Substitutions in a minibinder against acyl-CoA thioesterase

Our target is an acyl-CoA thioesterase, with this sequence: MKELSVYPIVHEQTVAWGDMDAFGHVNNVQYYRYIESARIAYLMALNIFDQDILTVVASSQCKYLSPVFYPDVLHIGARIEELRNSAFRMHYVLWSKAQNQVVATGEAVLVCVTKHDSKKVNIPDSIRNKIIQLESNAGHNLVSH

We start from this minibinder: GRYIVDAFLAFYPNGGSSDDDTSLPFDPRPDSFDEEEFKKFIDYAKELAKGPDSSLEIVEDEDGNYIAFVTYIRN

Computed backbone of the complex, before any changes:
């Protein structure tokens, strides 16, 4: 899984039979749920939820390269590509164990908001520093905008 | 080669007060409803959905937020 070597967080996702739709492959909506799980794993590593902060999705996209079928296990790399003051952009690679290849990629723009009133808030410096260190440990030198 | 891209964009018209840009070509959380930023949101969604075999649906949720769903095909 060389494609995942520069992703600081790799989430393992078992494909359930019920994740497939009537066309016999994993439903496109389900990919966003898989990506969400990888995002949460990343955010948990930051302890960001110990602060009065949540993230909301301002944009998301998924590029479907090959259909996914049950049974399978997906290895989902998550990393941050860009840091702004209150927002950050993440990239995801979904690697299929059954197919031995990348089957999808994703991208999302997240905005930090306060838990109590959902107002936009800057990324705390402590969290920003954790992100930079986490990415650097995976060999990814994050360029701040 | 051929692949499908699904995307969504969210616009939260009463979302914040930080003077911050995102990596998006519109402010997804302006302080209050901003017609210029809303137009940028719509225009970006339309740009993504420009090609043949694409779709665009824009919905308002029960909280007054807007979501644009875009599907398109690439080679």
């Amino acid at each position: 899984m060389k494609e995942l070597s520069v992703y600081p967080i790799v989430h393992e996702q078992t494909v359930a039979w019920g994740d497939m739709d009537a066309f016999g492959h994993v439903n496109n909506v389900q990919y966003y749920r898989y990506i969400e799980s990888a995002r949460i794993a990343y955010l948990m590593a930051l302890n960001i939820f110990d602060q009065d902060i949540l993230t909301v999705v301002a944009s998301s996209q998924c590029k479907y390269l090959s259909p996914v079928f049950y049974p399978d296990v997906l290895h989902i790399g998550a990393r941050i590509e860009e840091l702004r003051n209150s927002a950050f952009r993440m990239h995801y690679v979904l690697w299929s164990k059954a197919q031995n290849q990348v089957v999808a990629t994703g991208e999302a723009v997240l905005v930090c908001v306060t838990k109590h009133d959902s107002k936009k808030v800057n990324i705390p410096d402590s969290i920003r520093n954790k992100i930079i260190q986490l990415e650097s440990n995976a060999g990814h030198n994050l360029v701040s905008h | 080669g051929r692949y499908i891209v699904d995307a969504f964009l969210a616009f939260y018209p009463n979302g914040g007060s930080s003077d911050d840009d995102t990596s998006l070509p519109f402010d997804p959380r302006p302080d209050s409803f901003d017609e210029e930023e809303f137009k940028k949101f719509i225009d970006y969604a339309k740009e993504l959905a420009k090609g043949p075999d694409s779709s665009l649906e824009i919905v308002e949720d029960e909280d007054g937020n807007y979501i644009a769903f875009v599907t398109y095909i690439r080679n």

All structures and binding effects here are computed predictions, not laboratory measurements.

Let's begin with Arg74Glu, in the binder's third strand, where arginine has no lasting contact with the target. Predicted affinity is much higher, and this design becomes the running best. The glutamate lies against target Lys63 and forms a salt bridge, so the likely gain comes from replacing a like charge with an opposite one.

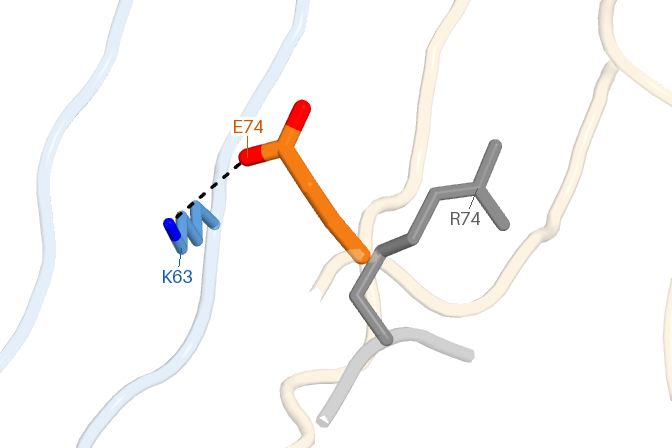
Arg74Glu beside target Lys63, with the old side chain gray, the new one orange and the target's residues blue. Here and below, any dashes link polar atoms that lie close in one sampled model; some don't hold up in repeat predictions, and the text doesn't count them.

Next comes Phe8Met + Tyr12Lys + Gly16Gln + Asp27Ile. The phenylalanine, in the first strand, touches target Tyr32, Val57 and Ser60. In the loop, the tyrosine hydrogen-bonds to the backbone of target Val57, the glycine grazes target Lys120, and the aspartate forms a salt bridge with that lysine. Predicted affinity is much lower. No reliable bound arrangement emerges, so we cannot assign the damage to one substitution.

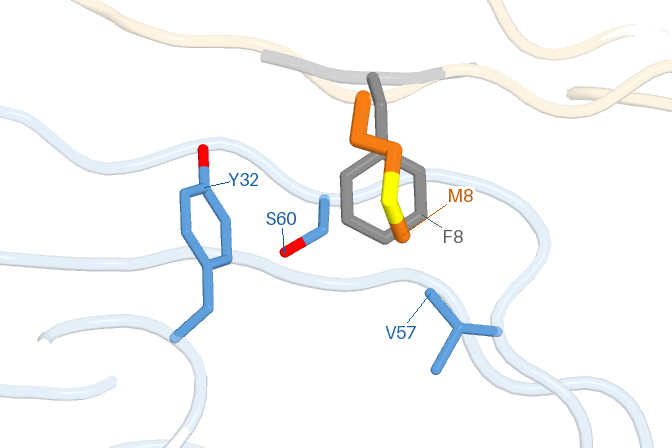
Phe8Met with target Tyr32, Val57 and Ser60.

Now take Phe8Glu + Ala10Phe + Leu24Asp + Phe69Arg. Binder Phe8 meets target Tyr32, the alanine pairs with target Ala58, and the loop leucine covers target Ala58, Ser59 and Val109; binder Phe69 has no regular partner. Predicted affinity comes out far lower, and the binder's placement is uncertain. Putting two acids against largely nonpolar surface is a plausible cause.

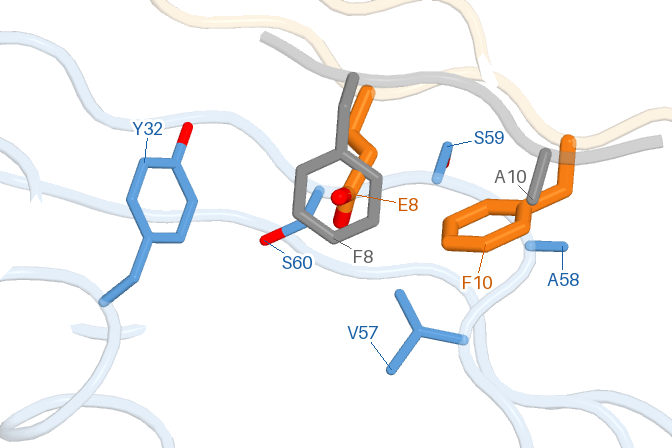
Phe8Glu + Ala10Phe overlaid on the earlier pose, with target Tyr32 and Val57 through Ser60.

In Ile4Val + Arg29Leu + Tyr72Phe + Glu74His, the outgoing isoleucine touches target Tyr64, the loop arginine hydrogen-bonds to the backbone of target Ser118, the tyrosine bonds to target Gln61, and the glutamate pairs with target Lys63. Predicted affinity is lower. Leucine finds target Val56 and Val111, but all those earlier side-chain interactions disappear, which probably outweighs the new packing.

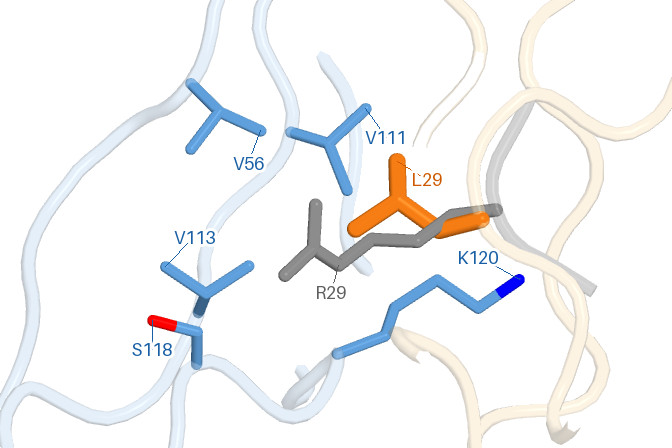
Arg29Leu with target Val56, Val111, Val113, Ser118 and Lys120.

What about Phe8Gln + Ala10Phe? The old phenylalanine rests on target Tyr32, Val57 and Ser60, and the alanine on target Ala58. Predicted affinity is higher, so we carry both forward. Glutamine keeps only the backbone hydrogen bond to target Ser60, while binder Phe10 spreads over target Val57 and Ala58. That nonpolar coverage may explain the gain, though neither substitution is tested alone.

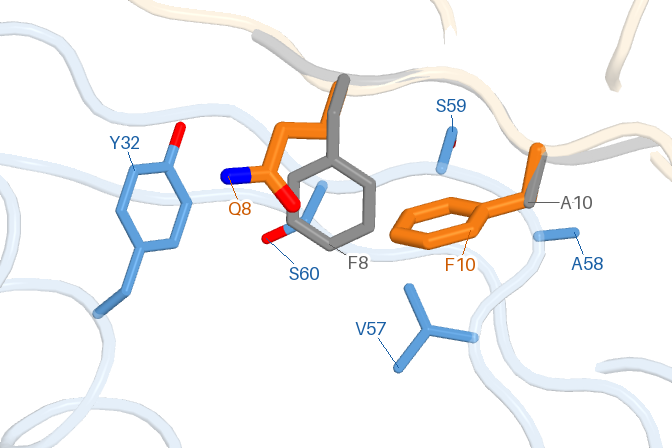
Phe8Gln + Ala10Phe with target Tyr32 and Val57 through Ser60.

Leu24Arg changes the loop residue lying over target Ala58, Ser59 and Val109. This gives much lower predicted affinity, with no dependable model of the complex. Presumably a long, charged side chain fits poorly where leucine shields a nonpolar patch from water.

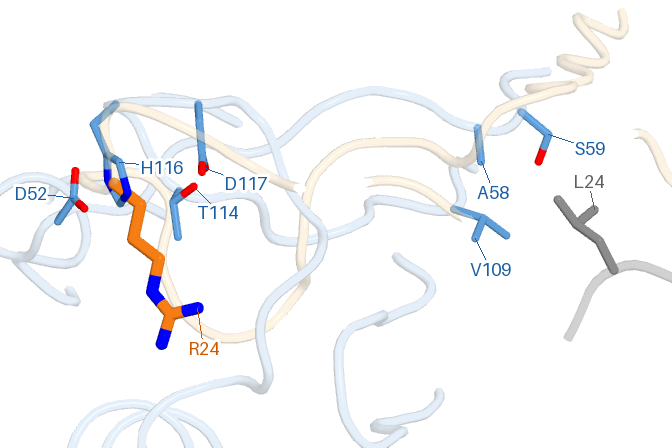
Leu24Arg overlaid on the earlier pose, with target residues including Ala58, Ser59 and Val109.

Consider Asp6Ile + Arg29Gln. The first-strand aspartate hydrogen-bonds to target Tyr64; the arginine crosses target Val56, Val111 and Val113 and bonds to Ser118. Here predicted affinity is lower. Isoleucine preserves the backbone bonds but cannot make the side-chain one, and glutamine touches only target Lys120. Either loss could matter.

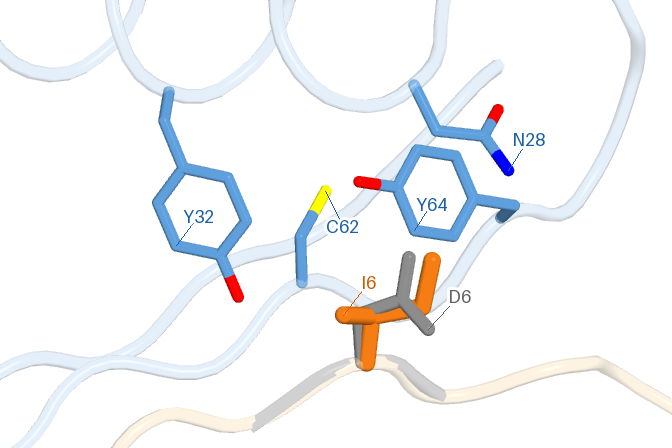
Asp6Ile with target Asn28, Tyr32, Cys62 and Tyr64.

Tyr3Glu + Ile4Val + Asp6Ser + Leu9Met runs along the first strand. The tyrosine contacts target Lys63 and Leu65, the isoleucine and aspartate meet target Tyr64, and the leucine skims target Ala58 and Ser59. Predicted affinity is essentially unchanged, and the running best stands. Most contacts survive, and serine hydrogen-bonds to target Tyr32 and Tyr64, suggesting that a small polar residue can stand in for the acid.

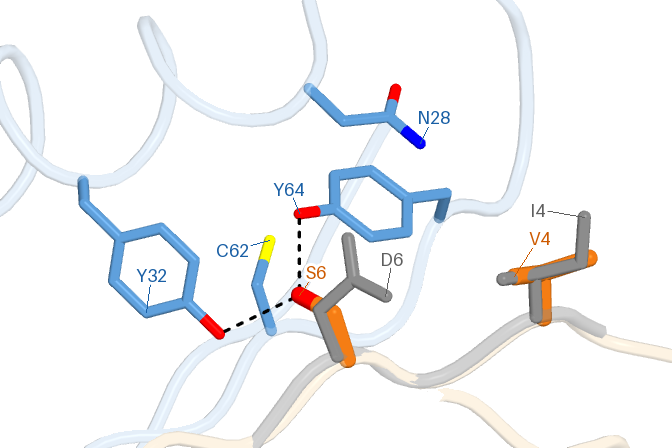
Asp6Ser + Ile4Val with target Asn28, Tyr32, Cys62 and Tyr64.

Ser23Pro replaces a loop serine that only brushes target Glu82, Arg84, Arg89 and Val109. Predicted affinity stays about level, so the running best keeps serine. Proline settles against target Glu82, Arg84 and Val109, while binder Thr22 gains a backbone bond to target Arg84 but leaves Val109. These changes may cancel.

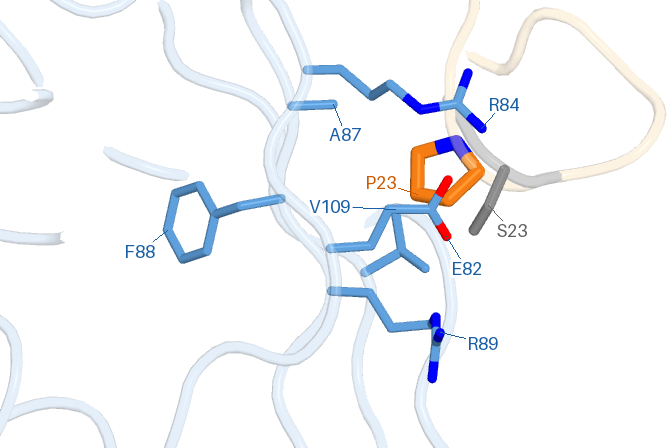
Ser23Pro with target residues including Glu82, Arg84, Arg89 and Val109.

With Thr22Tyr + Arg29Tyr, we replace the loop threonine on target Ala87 and Val109 and the arginine on the target's valine patch. Predicted affinity ends up lower. Both tyrosines reach target Lys120, and the bond to target Ser118 survives, so the contacts offer no clear explanation.

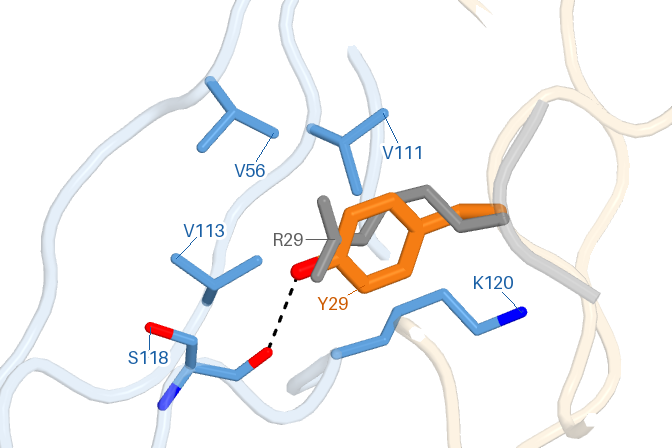
Arg29Tyr with target Val56, Val111, Val113, Ser118 and Lys120.

Now look at Ala7Val + Gln8Leu + Asp20Asn + Ser23Pro. The alanine touches target Gln61, the glutamine pairs through its backbone with target Ser60, and the two loop residues make little contact. Predicted affinity is higher, and all four join the running best. Valine stays on target Gln61, leucine restores packing against target Tyr32, asparagine remains unengaged, and proline covers target Glu82, Arg84, Arg89 and Val109. Since proline alone was neutral, the gain probably involves the others, perhaps leucine against the aromatic ring.

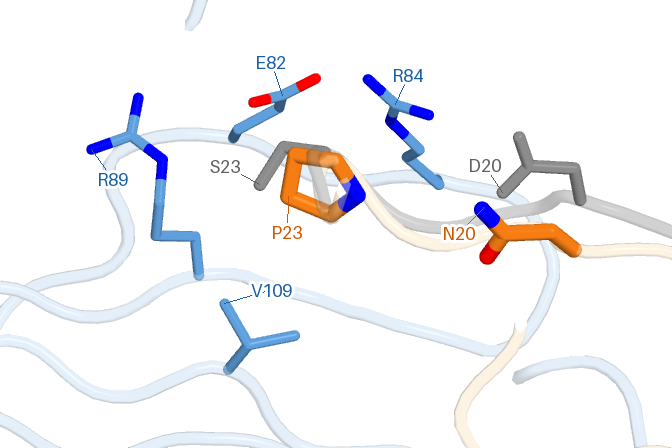
Ser23Pro + Asp20Asn with target Glu82, Arg84, Arg89 and Val109.

Our next design is Ile4Thr + Ser18Phe + Arg29Phe + Glu74Arg. In order, the old residues touch the target's Tyr64, graze its Lys120, cover its valine patch and pair with its Lys63. Predicted affinity is lower. Binder Thr4 and Phe29 keep the packing, though the bond to target Ser118 goes, and binder Phe18 and Arg74 find no stable partner. Given our first design, the broken salt bridge is the leading suspect.

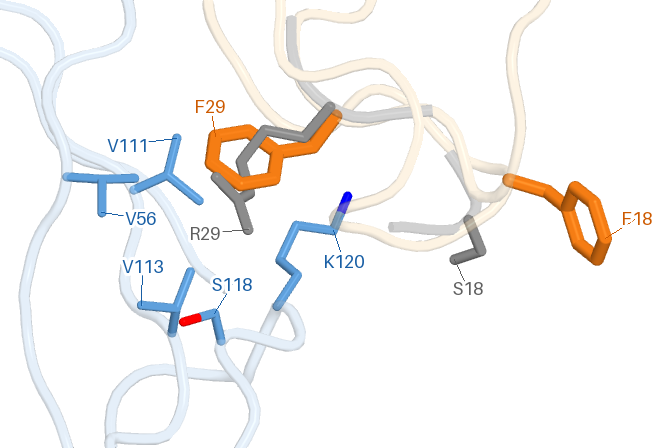
Arg29Phe + Ser18Phe with target Val56, Val111, Val113, Ser118 and Lys120.

Leu9Tyr + Pro28Met alters a strand leucine that just reaches target Ala58 and Ser59, and a loop proline resting on that same alanine. Predicted affinity is far lower, and the binder cannot be placed reliably. Tyrosine might crowd the interface, or losing proline might loosen the loop.

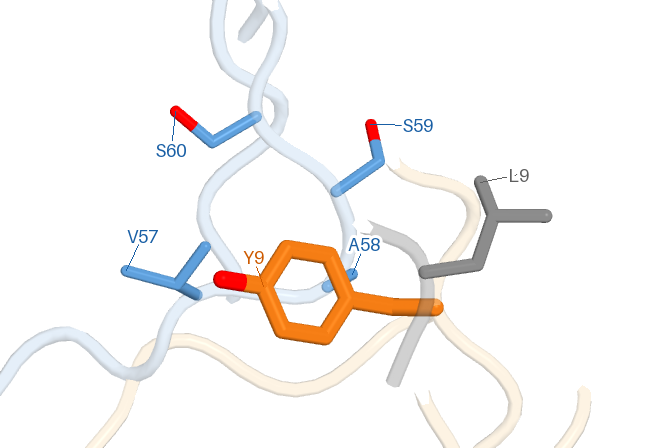
Leu9Tyr overlaid on the earlier pose, with target Val57 through Ser60.

Then we have Asp6Leu + Asp19Trp + Thr22Leu + Arg29Trp. Binder Asp6 hydrogen-bonds to target Asn28 and Tyr64, and the three loop residues bond to target Lys120, Arg84 and Ser118, respectively. The result is much lower predicted affinity. Binder Trp19 and Leu22 now meet target Val111, and all those hydrogen bonds vanish. The added bulk seems to rearrange the loop at the expense of polar contacts.

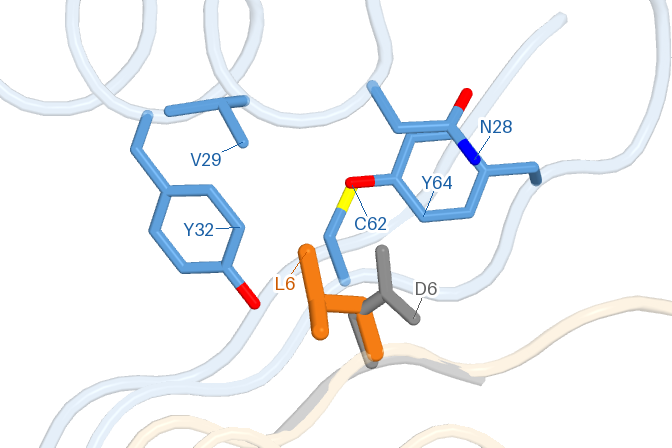
Asp6Leu with target Asn28, Val29, Tyr32, Cys62 and Tyr64.

What does Arg29Phe do alone? The arginine spans target Val56, Val111 and Val113 and bonds to Ser118. Predicted affinity is about the same, and we keep arginine. The ring retains target Val56 and Val113, apparently enough without the hydrogen bond. This points to its companion substitutions as the cause of the drop when it appeared earlier.

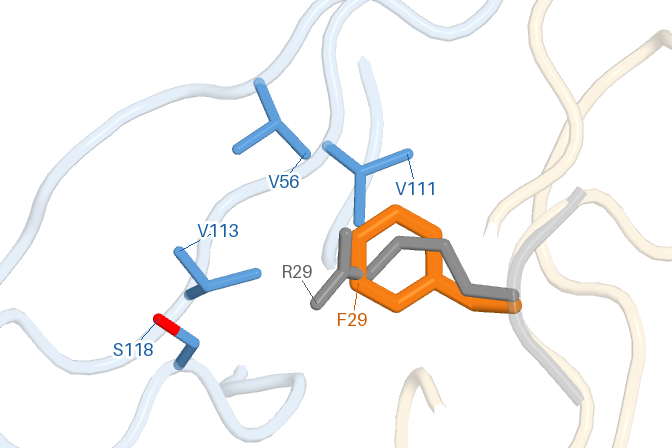
Arg29Phe with target Val56, Val111, Val113 and Ser118.

Pro23Ile swaps the proline sitting on target Glu82, Arg84, Arg89 and Val109. Predicted affinity hardly moves, so proline stays. Isoleucine adds target Ala87 and Phe88, but binder Thr22 loses target Val109, possibly an even trade.

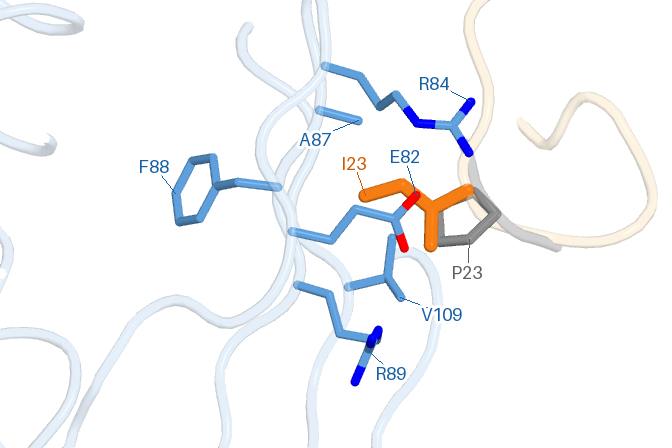
Pro23Ile with target Glu82, Arg84, Ala87, Phe88, Arg89 and Val109.

Take Tyr3Ile + Leu8Trp + Ser18Glu + Arg29Ile. The tyrosine lies on target Lys63 and Leu65, the leucine on target Tyr32, the serine near target Lys120, and the arginine across the valine patch. We get lower predicted affinity. Both strand replacements keep their partners, but glutamate holds none and binder Ile29 scarcely reaches the patch, which may account for the loss.

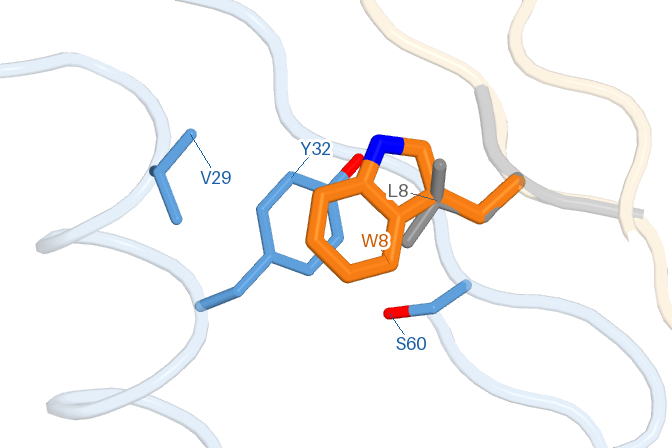
Leu8Trp with target Val29, Tyr32 and Ser60.

In Leu8Gln + Tyr12Phe + Asp19Lys + Pro23Phe, the old residues respectively meet target Tyr32, Val57, Lys120 and the surface around Arg84. Predicted affinity is lower. Binder Phe23 covers more target surface and binder Lys19 keeps its backbone bond, but the packing against target Tyr32 and the hydrogen bond to target Val57 are gone. Those losses probably dominate.

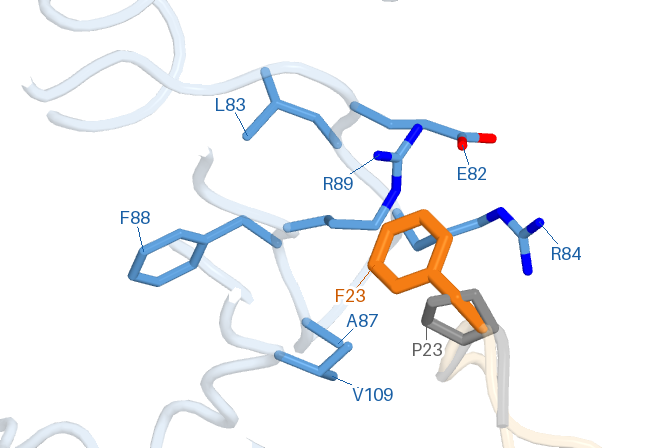
Pro23Phe with target Glu82 through Arg84, Ala87 through Arg89, and Val109.

The best design overall therefore carries Ala7Val + Phe8Leu + Ala10Phe + Asp20Asn + Ser23Pro + Arg74Glu. Its interface is confidently modelled, and its predicted affinity is much higher than the start's.

Here is its sequence: GRYIVDVLLFFYPNGGSSDNDTPLPFDPRPDSFDEEEFKKFIDYAKELAKGPDSSLEIVEDEDGNYIAFVTYIEN

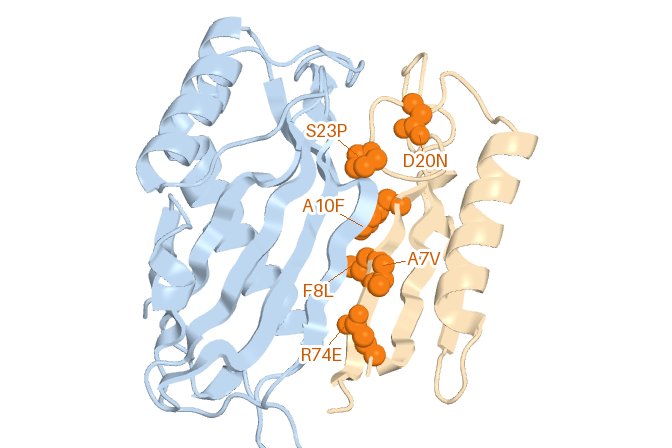
The whole complex, with the target pale blue, the binder pale orange and side chains that differ from the start as orange spheres.

So what does this target want? The predictions favor a binder strand paired along target Ala58 to Tyr64 and, most clearly, an acid at binder position 74 facing target Lys63. Grouped substitutions suggest a small hydrogen-bonding residue at binder position 6, leucine at 8, phenylalanine at 10 and tyrosine at 12. In the binder's loop, the predictions favor leucine at 24 and arginine or phenylalanine at 29 to cover the target's valines, while 23 accepts serine, proline or isoleucine. They argue against charge at 24, arginine at 74, and changing 9 and 28 together to tyrosine and methionine, and they warn against trading hydrogen bonds for extra bulk.